# Reading a minibinder interface on a bacterial Post-SET domain protein

The surface this binder covers runs from the target's N-terminal loop and an exposed strand edge, across a hydrophobic patch and a turn beside an arginine, to a C-terminal helix. The target is a bacterial Post-SET domain-containing protein, and the binder has 80 residues. All structures and binding effects here come from computation, not experiment.

Target sequence: MVVKGGHIFDKETRDRNFQILGPAEIQIADDLFLGPSSVEEREASMMYLNHSCDPNVGVRGQILFVTMRDVRQSEELTVDYAMMDNEDYEMTCHCGAKACRGVVTGFDWRMPELQRRYKGFFSSYLEDKIQRRG

Starting binder: GFLSRALNVNFEEVPELRDLVEETGFVEAIIYEDEGGYRAMVSSAEGRTVTVPAEMSSLDSSPEELFEVIRAAAREAAAQ

Predicted structure:
Amino acid sequence: MVVKGGHIFDKETRDRNFQILGPAEIQIADDLFLGPSSVEEREASMMYLNHSCDPNVGVRGQILFVTMRDVRQSEELTVDYAMMDNEDYEMTCHCGAKACRGVVTGFDWRMPELQRRYKGFFSSYLEDKIQRRG
Amino acid sequence: GFLSRALNVNFEEVPELRDLVEETGFVEAIIYEDEGGYRAMVSSAEGRTVTVPAEMSSLDSSPEELFEVIRAAAREAAAQ
Repeated sequence: MVVKGGHIFDKETRDRNFQILGPAEIQIADDLFLGPSSVEEREASMMYLNHSCDPNVGVRGQILFVTMRDVRQSEELTVDYAMMDNEDYEMTCHCGAKACRGVVTGFDWRMPELQRRYKGFFSSYLEDKIQRRG
Repeated sequence: GFLSRALNVNFEEVPELRDLVEETGFVEAIIYEDEGGYRAMVSSAEGRTVTVPAEMSSLDSSPEELFEVIRAAAREAAAQ
């Protein structure tokens, strides 16, 4: 069965779930998230990918991860969270990439360099925002 | 806060739905319950996202019913 379960929830609920589950959700709109609501659901559900400022995975639609280039068998799959997030946060990044931004924010999708670099690989709701602004 | 059970489907991974991608341009659906009914959020790879009512009896419906709901929702969304 390729129909997958989970929950859709707003930011208030996401903040509560995060306290219990840790990071386990995908943002799908400004105030909407898709993810587990329990430990059992998390263990049965979505792949979690680490951030890299030199990623090898992008987004198709809002929930599917696709490779952006050929990836070697032993290579870790990584995504730039700029392709998915629209949220007021920042984190120190230690990904080690030559182009590492040092500080990654939930608003990095706004950067023109990343819009060019990741063209075709942004989550749909961010692609809509980019097109409307630009 | 809002919390709803949801089903999510990528059309390209489901043989019964793959033709819908070429027909409508949409590649995924998320179906969830929201005040008074079900909704289907369908999305294209190019950034179009449309939410339409979904005529479904429950999220525990058969895969056959679910695929019919997804087809109807994607076609309705494409007409907008």

Each variant mutates the template, meaning the best binder so far, and is compared with it.

## 1. A45Y

What happens when the binder's loop residue A45 becomes tyrosine?

Result: A45Y comes out ahead in the prediction and becomes the template. Alanine touches target R60, while tyrosine also reaches G61, and binder I30 gains contact with target I63. The broader packing plausibly outweighs the loss of a salt bridge between binder E12 and target R60.

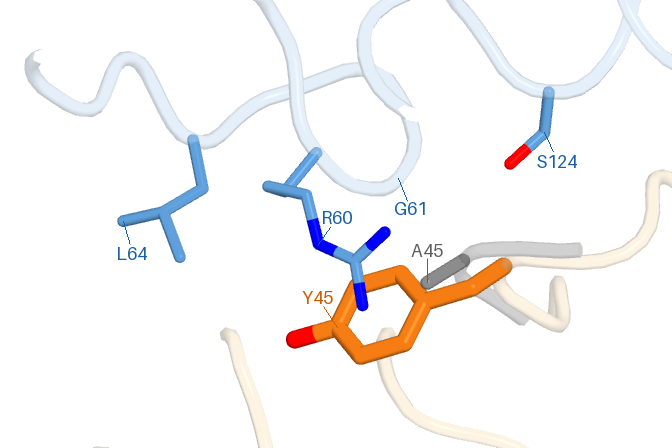
A45Y beside target R60, G61, L64 and S124, with the old side chain gray, the new one orange and target residues blue. Dashes in these pictures mark polar contacts in a single prediction; the text counts only contacts that most of the models share.

## 2. A6K and Y32R

How does the binder fare with lysine at loop position 6 and arginine at strand position 32?

Result: The pair brings a large predicted loss and is dropped. In the template, both A6 and Y32 rest against target I8, and A6 also touches H7 and hydrogen-bonds to G6 through the backbone. The variant cannot be placed reliably. Long, charged side chains probably suit this hydrophobic patch poorly, though their separate effects are unknown.

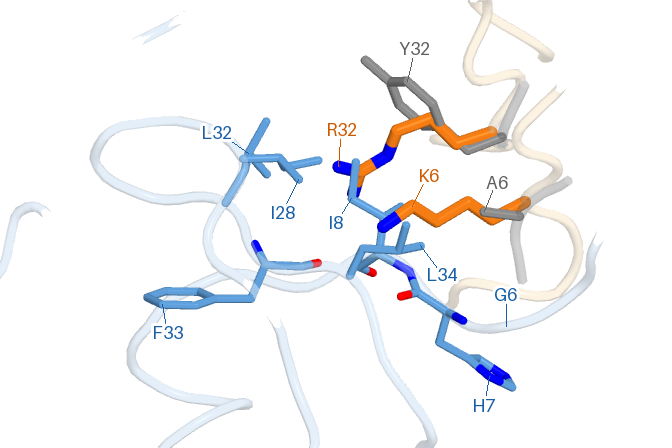
A6K and Y32R laid onto the earlier design's pose, near target G6, H7, I8 and L32.

## 3. F2Y

Does adding a hydroxyl to the binder's loop residue F2 matter?

Result: F2Y is level with the template in silico, so F2 stays. Either ring lies against target I8, F9, D10 and L32, with the same backbone hydrogen bonds to D10 and T13. The hydroxyl finds no new partner.

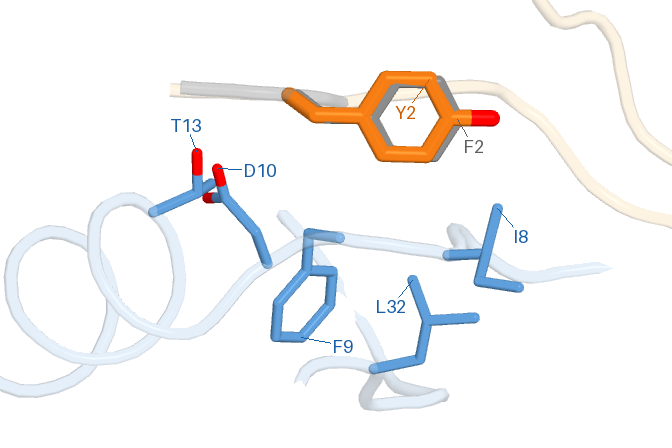
F2Y with target I8, F9, D10, T13 and L32.

## 4. E28W

What does tryptophan do in place of E28, on the binder's third strand?

Result: E28W underperforms badly in silico and is discarded. Glutamate fits against target G61, Q62 and I63 and hydrogen-bonds to the backbone of the latter two. With tryptophan, the binding mode becomes uncertain. A likely reason is that the indole cannot accept hydrogen bonds as a carboxylate does.

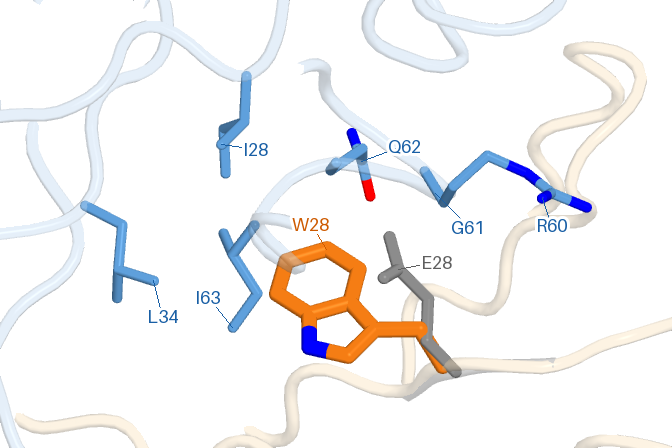
E28W with target R60, G61, Q62 and I63.

## 5. V42L

What follows from lengthening V42, on the binder's fourth strand, to leucine?

Result: Predicted affinity is essentially unchanged, and V42 stays. Neither side chain makes lasting contact with the target, so the extra carbon has little to offer the interface.

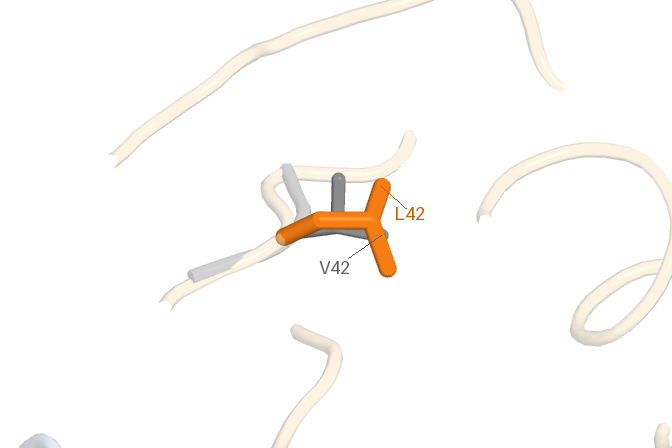
V42L, with no target residue close enough to draw.

## 6. E13V

How does valine compare with glutamate at the binder's loop position 13?

Result: The prediction is a tie, and E13 is kept. Glutamate touches target V2, whereas valine only grazes L64. A few contacts elsewhere lapse, including binder F2 with target L32, without evident cost.

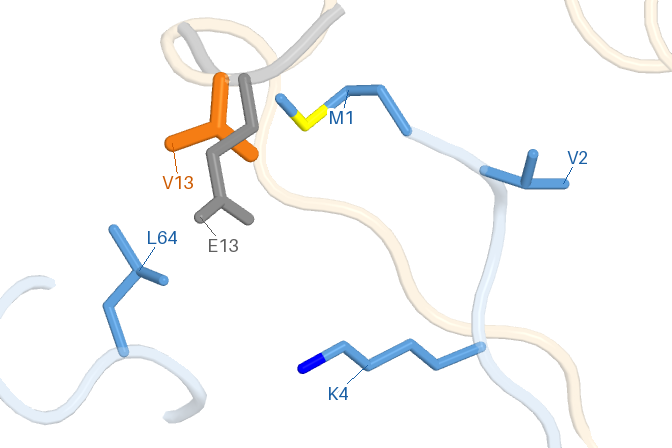
E13V near target M1, V2, K4 and L64.

## 7. E28Q

What if the binder's E28 becomes its neutral counterpart, glutamine?

Result: E28Q is expected to reduce affinity sharply and is set aside. As with tryptophan, no dependable bound arrangement emerges. Glutamine is close to glutamate in size, so bulk cannot explain both losses. The hydrogen bonds to the backbone of target Q62 and I63 probably depend on the charged carboxylate, whose oxygens are both strong acceptors.

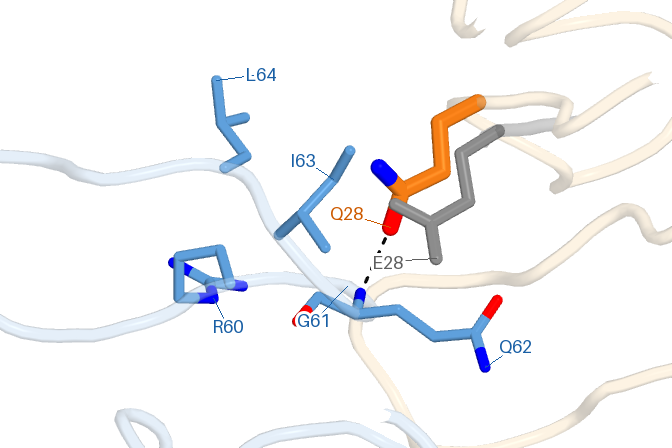
E28Q with target R60, G61, Q62, I63 and L64.

## 8. N8Y and Y45A

What happens when N8, on the binder's second strand, becomes tyrosine while Y45 returns to alanine?

Result: There is no net predicted change, and the template stands. Y8 gives up asparagine's side-chain hydrogen bond to the backbone of target K4 but adds contact with target G5, L34 and M46. A45 loses target G61, and binder E12 regains its salt bridge with R60. Since alanine trails tyrosine in variant 1, Y8 may be making up the difference.

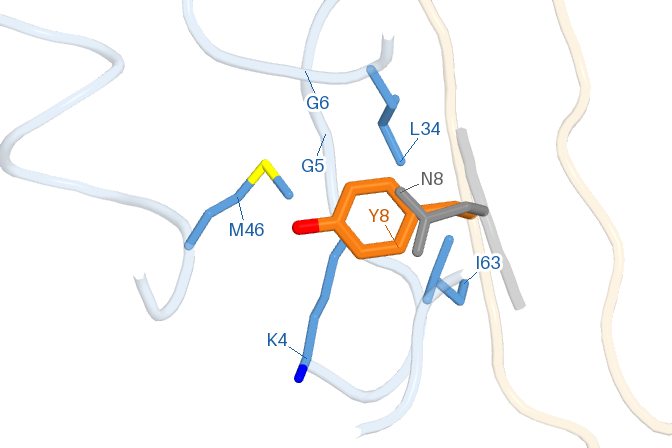
N8Y with target K4, G5, L34, M46 and I63.

## 9. Y45R

How does arginine fare at the binder's position 45?

Result: Y45R comes out far behind in the prediction, so Y45 stays. Arginine still touches target R60 but loses G61, and it brings two positive charges close together. Repulsion is the likely cause, since alanine also lacks the G61 contact without such a heavy penalty.

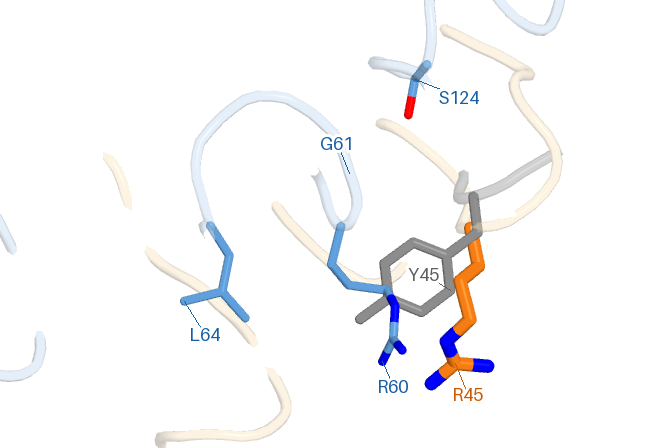
Y45R with target R60, G61, L64 and S124.

## 10. Y32W and E46D

What comes of enlarging the binder's Y32 to tryptophan and shortening its loop residue E46 to aspartate?

Result: The pair gives a predicted gain, and both mutations enter the template. W32 keeps target I8 and adds target L32, which binder F2 releases. D46 preserves the backbone hydrogen bond to target Q131. Binder L3 and I30 also gain contact with target S37 and I8, respectively. Fuller coverage of the hydrophobic patch is a plausible cause, but neither mutation is tested alone.

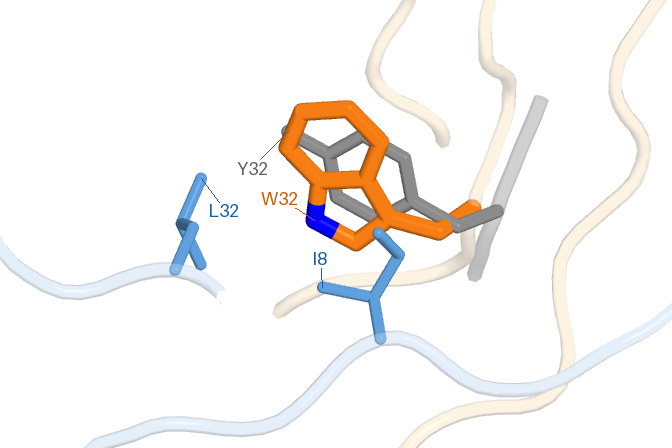
Y32W with target I8 and L32.

## 11. N8Q

Does a longer amide at the binder's position 8 change anything?

Result: N8Q performs about like the template in silico and is not adopted. Glutamine keeps the backbone pairing with target K4 and the hydrogen bond to G5. It trades the side-chain bond to K4's backbone for contact with L34, apparently an even exchange.

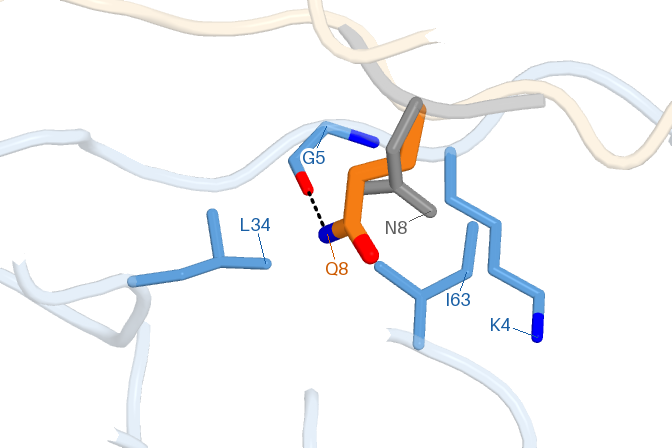
N8Q with target K4, G5, L34 and I63.

## 12. N8H and Y45E

How does the binder respond to histidine at position 8 together with glutamate at position 45?

Result: Neither a gain nor a loss is predicted, and the template is retained. H8 makes the same contacts as glutamine does there. E45 replaces tyrosine's packing against target R60 and G61 with a salt bridge to R60, while binder E12 and E13 form salt bridges with target R60 and K4, respectively. Charge pairing may substitute for the ring, though the two mutations cannot be separated.

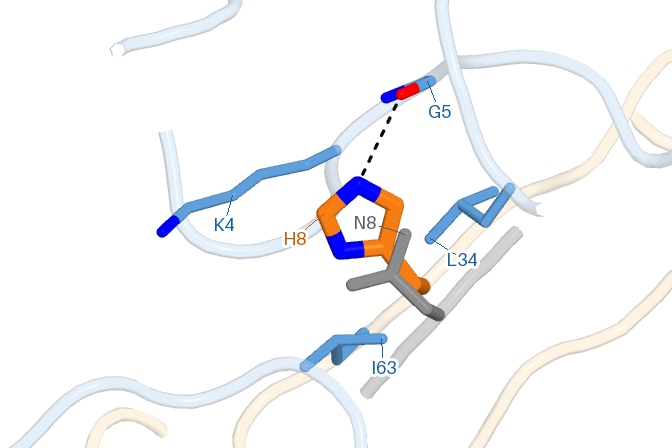
N8H with target K4, G5, L34 and I63.

## 13. G1R

What does arginine do in place of the binder's N-terminal G1?

Result: G1R leaves expected affinity about where it is, so G1 stays. Glycine's backbone hydrogen bond to target E12 gives way to contact with target E12, T13 and R16. The like charge of R16 may cancel any benefit from the added packing.

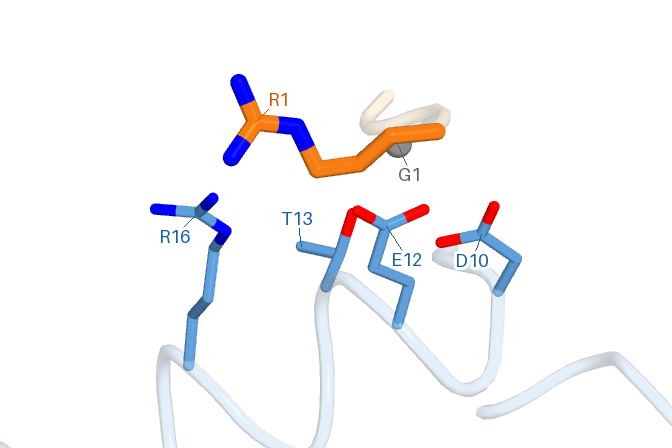
G1R with target D10, E12, T13 and R16.

## 14. V9Y

What happens when V9, on the binder's second strand, becomes tyrosine?

Result: V9Y outperforms the template in silico and replaces it. Valine rests against target V3, whereas tyrosine only brushes I63, so its own contacts do not explain the gain. Nearby, binder N8 loses its backbone pairing with target K4 and hydrogen-bonds to V3's backbone, while binder N10 meets target V2 and L7 leaves V3. Binder F2 regains target L32 but loses its backbone pairing with D10. The benefit may come from this rearrangement.

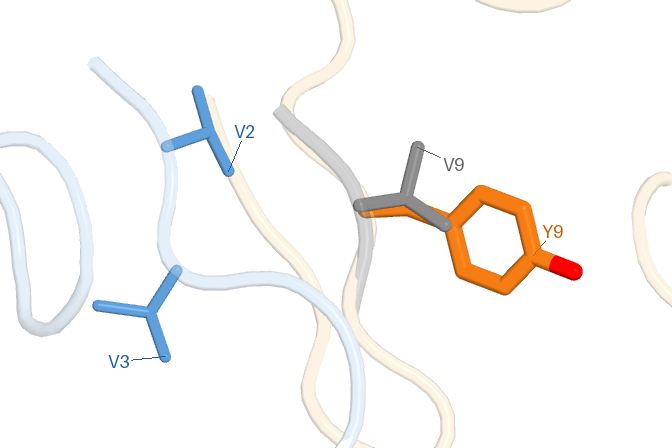
V9Y near target V2 and V3.

## 15. E13R

What is the effect of reversing the charge at the binder's position 13?

Result: E13R draws level in the prediction and is not carried forward. Glutamate's contact with target V2 and salt bridge with K4 give way to glancing contacts with M1, V3 and L64. Given the similar result with valine, this position appears to contribute little.

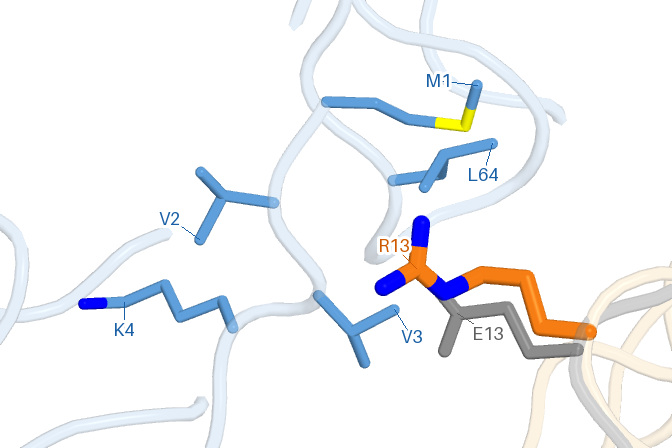
E13R near target M1, V2, V3, K4 and L64.

## 16. W32V

How does valine compare with tryptophan at the binder's position 32?

Result: A large predicted loss keeps W32 in place. Valine hardly reaches target I8 and misses target L32. Binder I30 also loses target I63, and D46 loses its bond to Q131. Hydrophobicity alone seems insufficient here, and a large ring is probably needed to reach the patch.

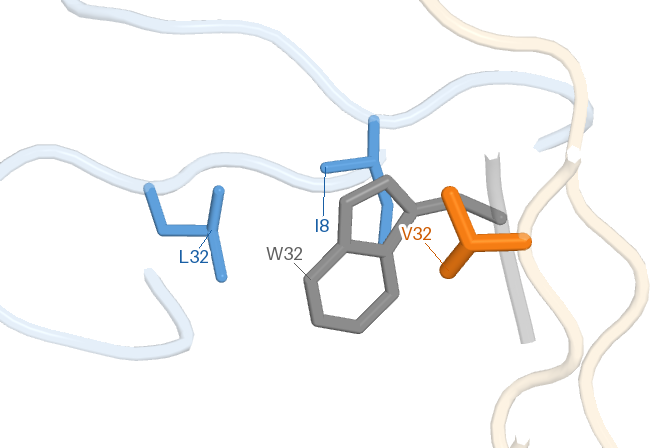
W32V with target I8 and L32.

## 17. R48K

Does exchanging R48 for lysine, on the binder's fifth strand, matter?

Result: R48K is neutral in the prediction, and R48 remains. Arginine only skims target S124, and lysine has no persistent partner, as suits a position at the rim of the interface.

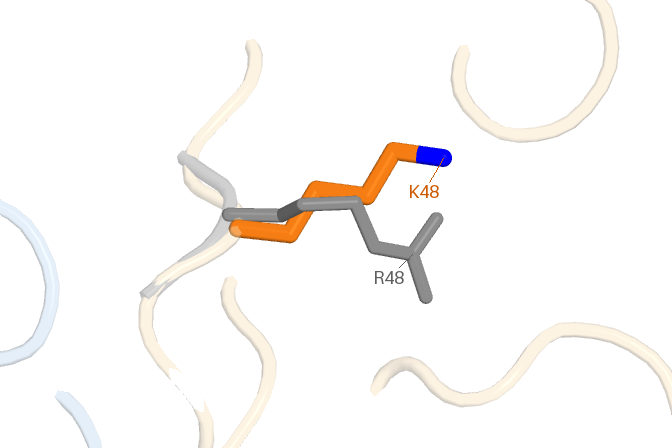
R48K, with no target residue close enough to draw.

## 18. Y9I

What happens when the binder's Y9 becomes isoleucine?

Result: Y9I comes out behind in the prediction and is dropped. Isoleucine settles against target V3, as valine does, and the earlier arrangement returns. Binder N8 pairs with target K4 again, while the contacts of binder N10 with target V2 and binder F2 with target L32 disappear. This supports an indirect role for tyrosine that these branched aliphatic residues do not reproduce.

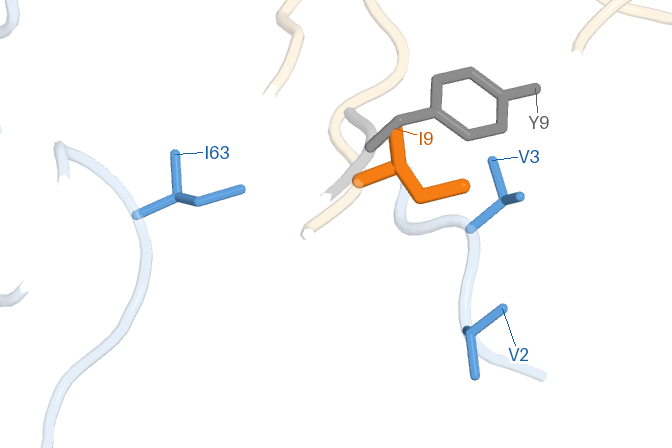
Y9I near target V2, V3 and I63.

## The final design

The best design is variant 14, carrying V9Y, Y32W, A45Y and E46D. It comes out far ahead of the starting binder in the prediction, with a confidently modelled interface.

Final binder: GFLSRALNYNFEEVPELRDLVEETGFVEAIIWEDEGGYRAMVSSYDGRTVTVPAEMSSLDSSPEELFEVIRAAAREAAAQ

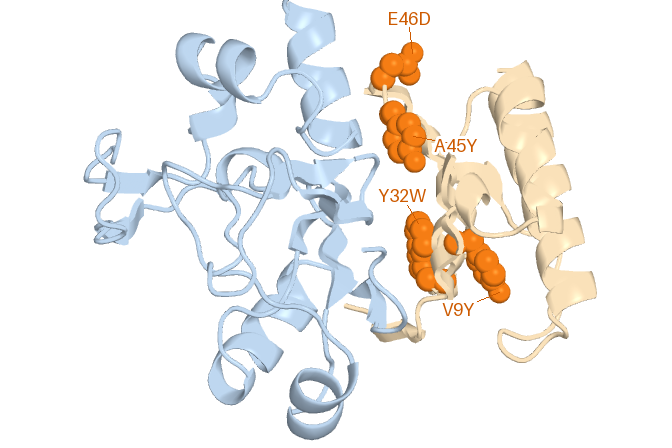
The final complex, with the target pale blue, the binder pale orange and the side chains that differ from the start as orange spheres.

## What this target wants from a binder

The predictions favor glutamate at binder position 28, against the backbone of target Q62 and I63, and a large aromatic at position 32, over target I8 and L32. Position 45 favors tyrosine beside target R60, with glutamate a possible alternative. Tyrosine at position 9 appears to help indirectly.

The binder's N-terminal segment supplies the strand pairing, with S4 and A6 hydrogen-bonded to target I8 and G6 and either phenylalanine or tyrosine at position 2. Binder positions 1, 8, 13, 42 and 48 tolerate the substitutions tried.

The changes to avoid, by these predictions, are removing the carboxylate at binder position 28, shrinking position 32 to valine, placing a positive charge at position 45, and introducing positive charges at positions 6 and 32 together.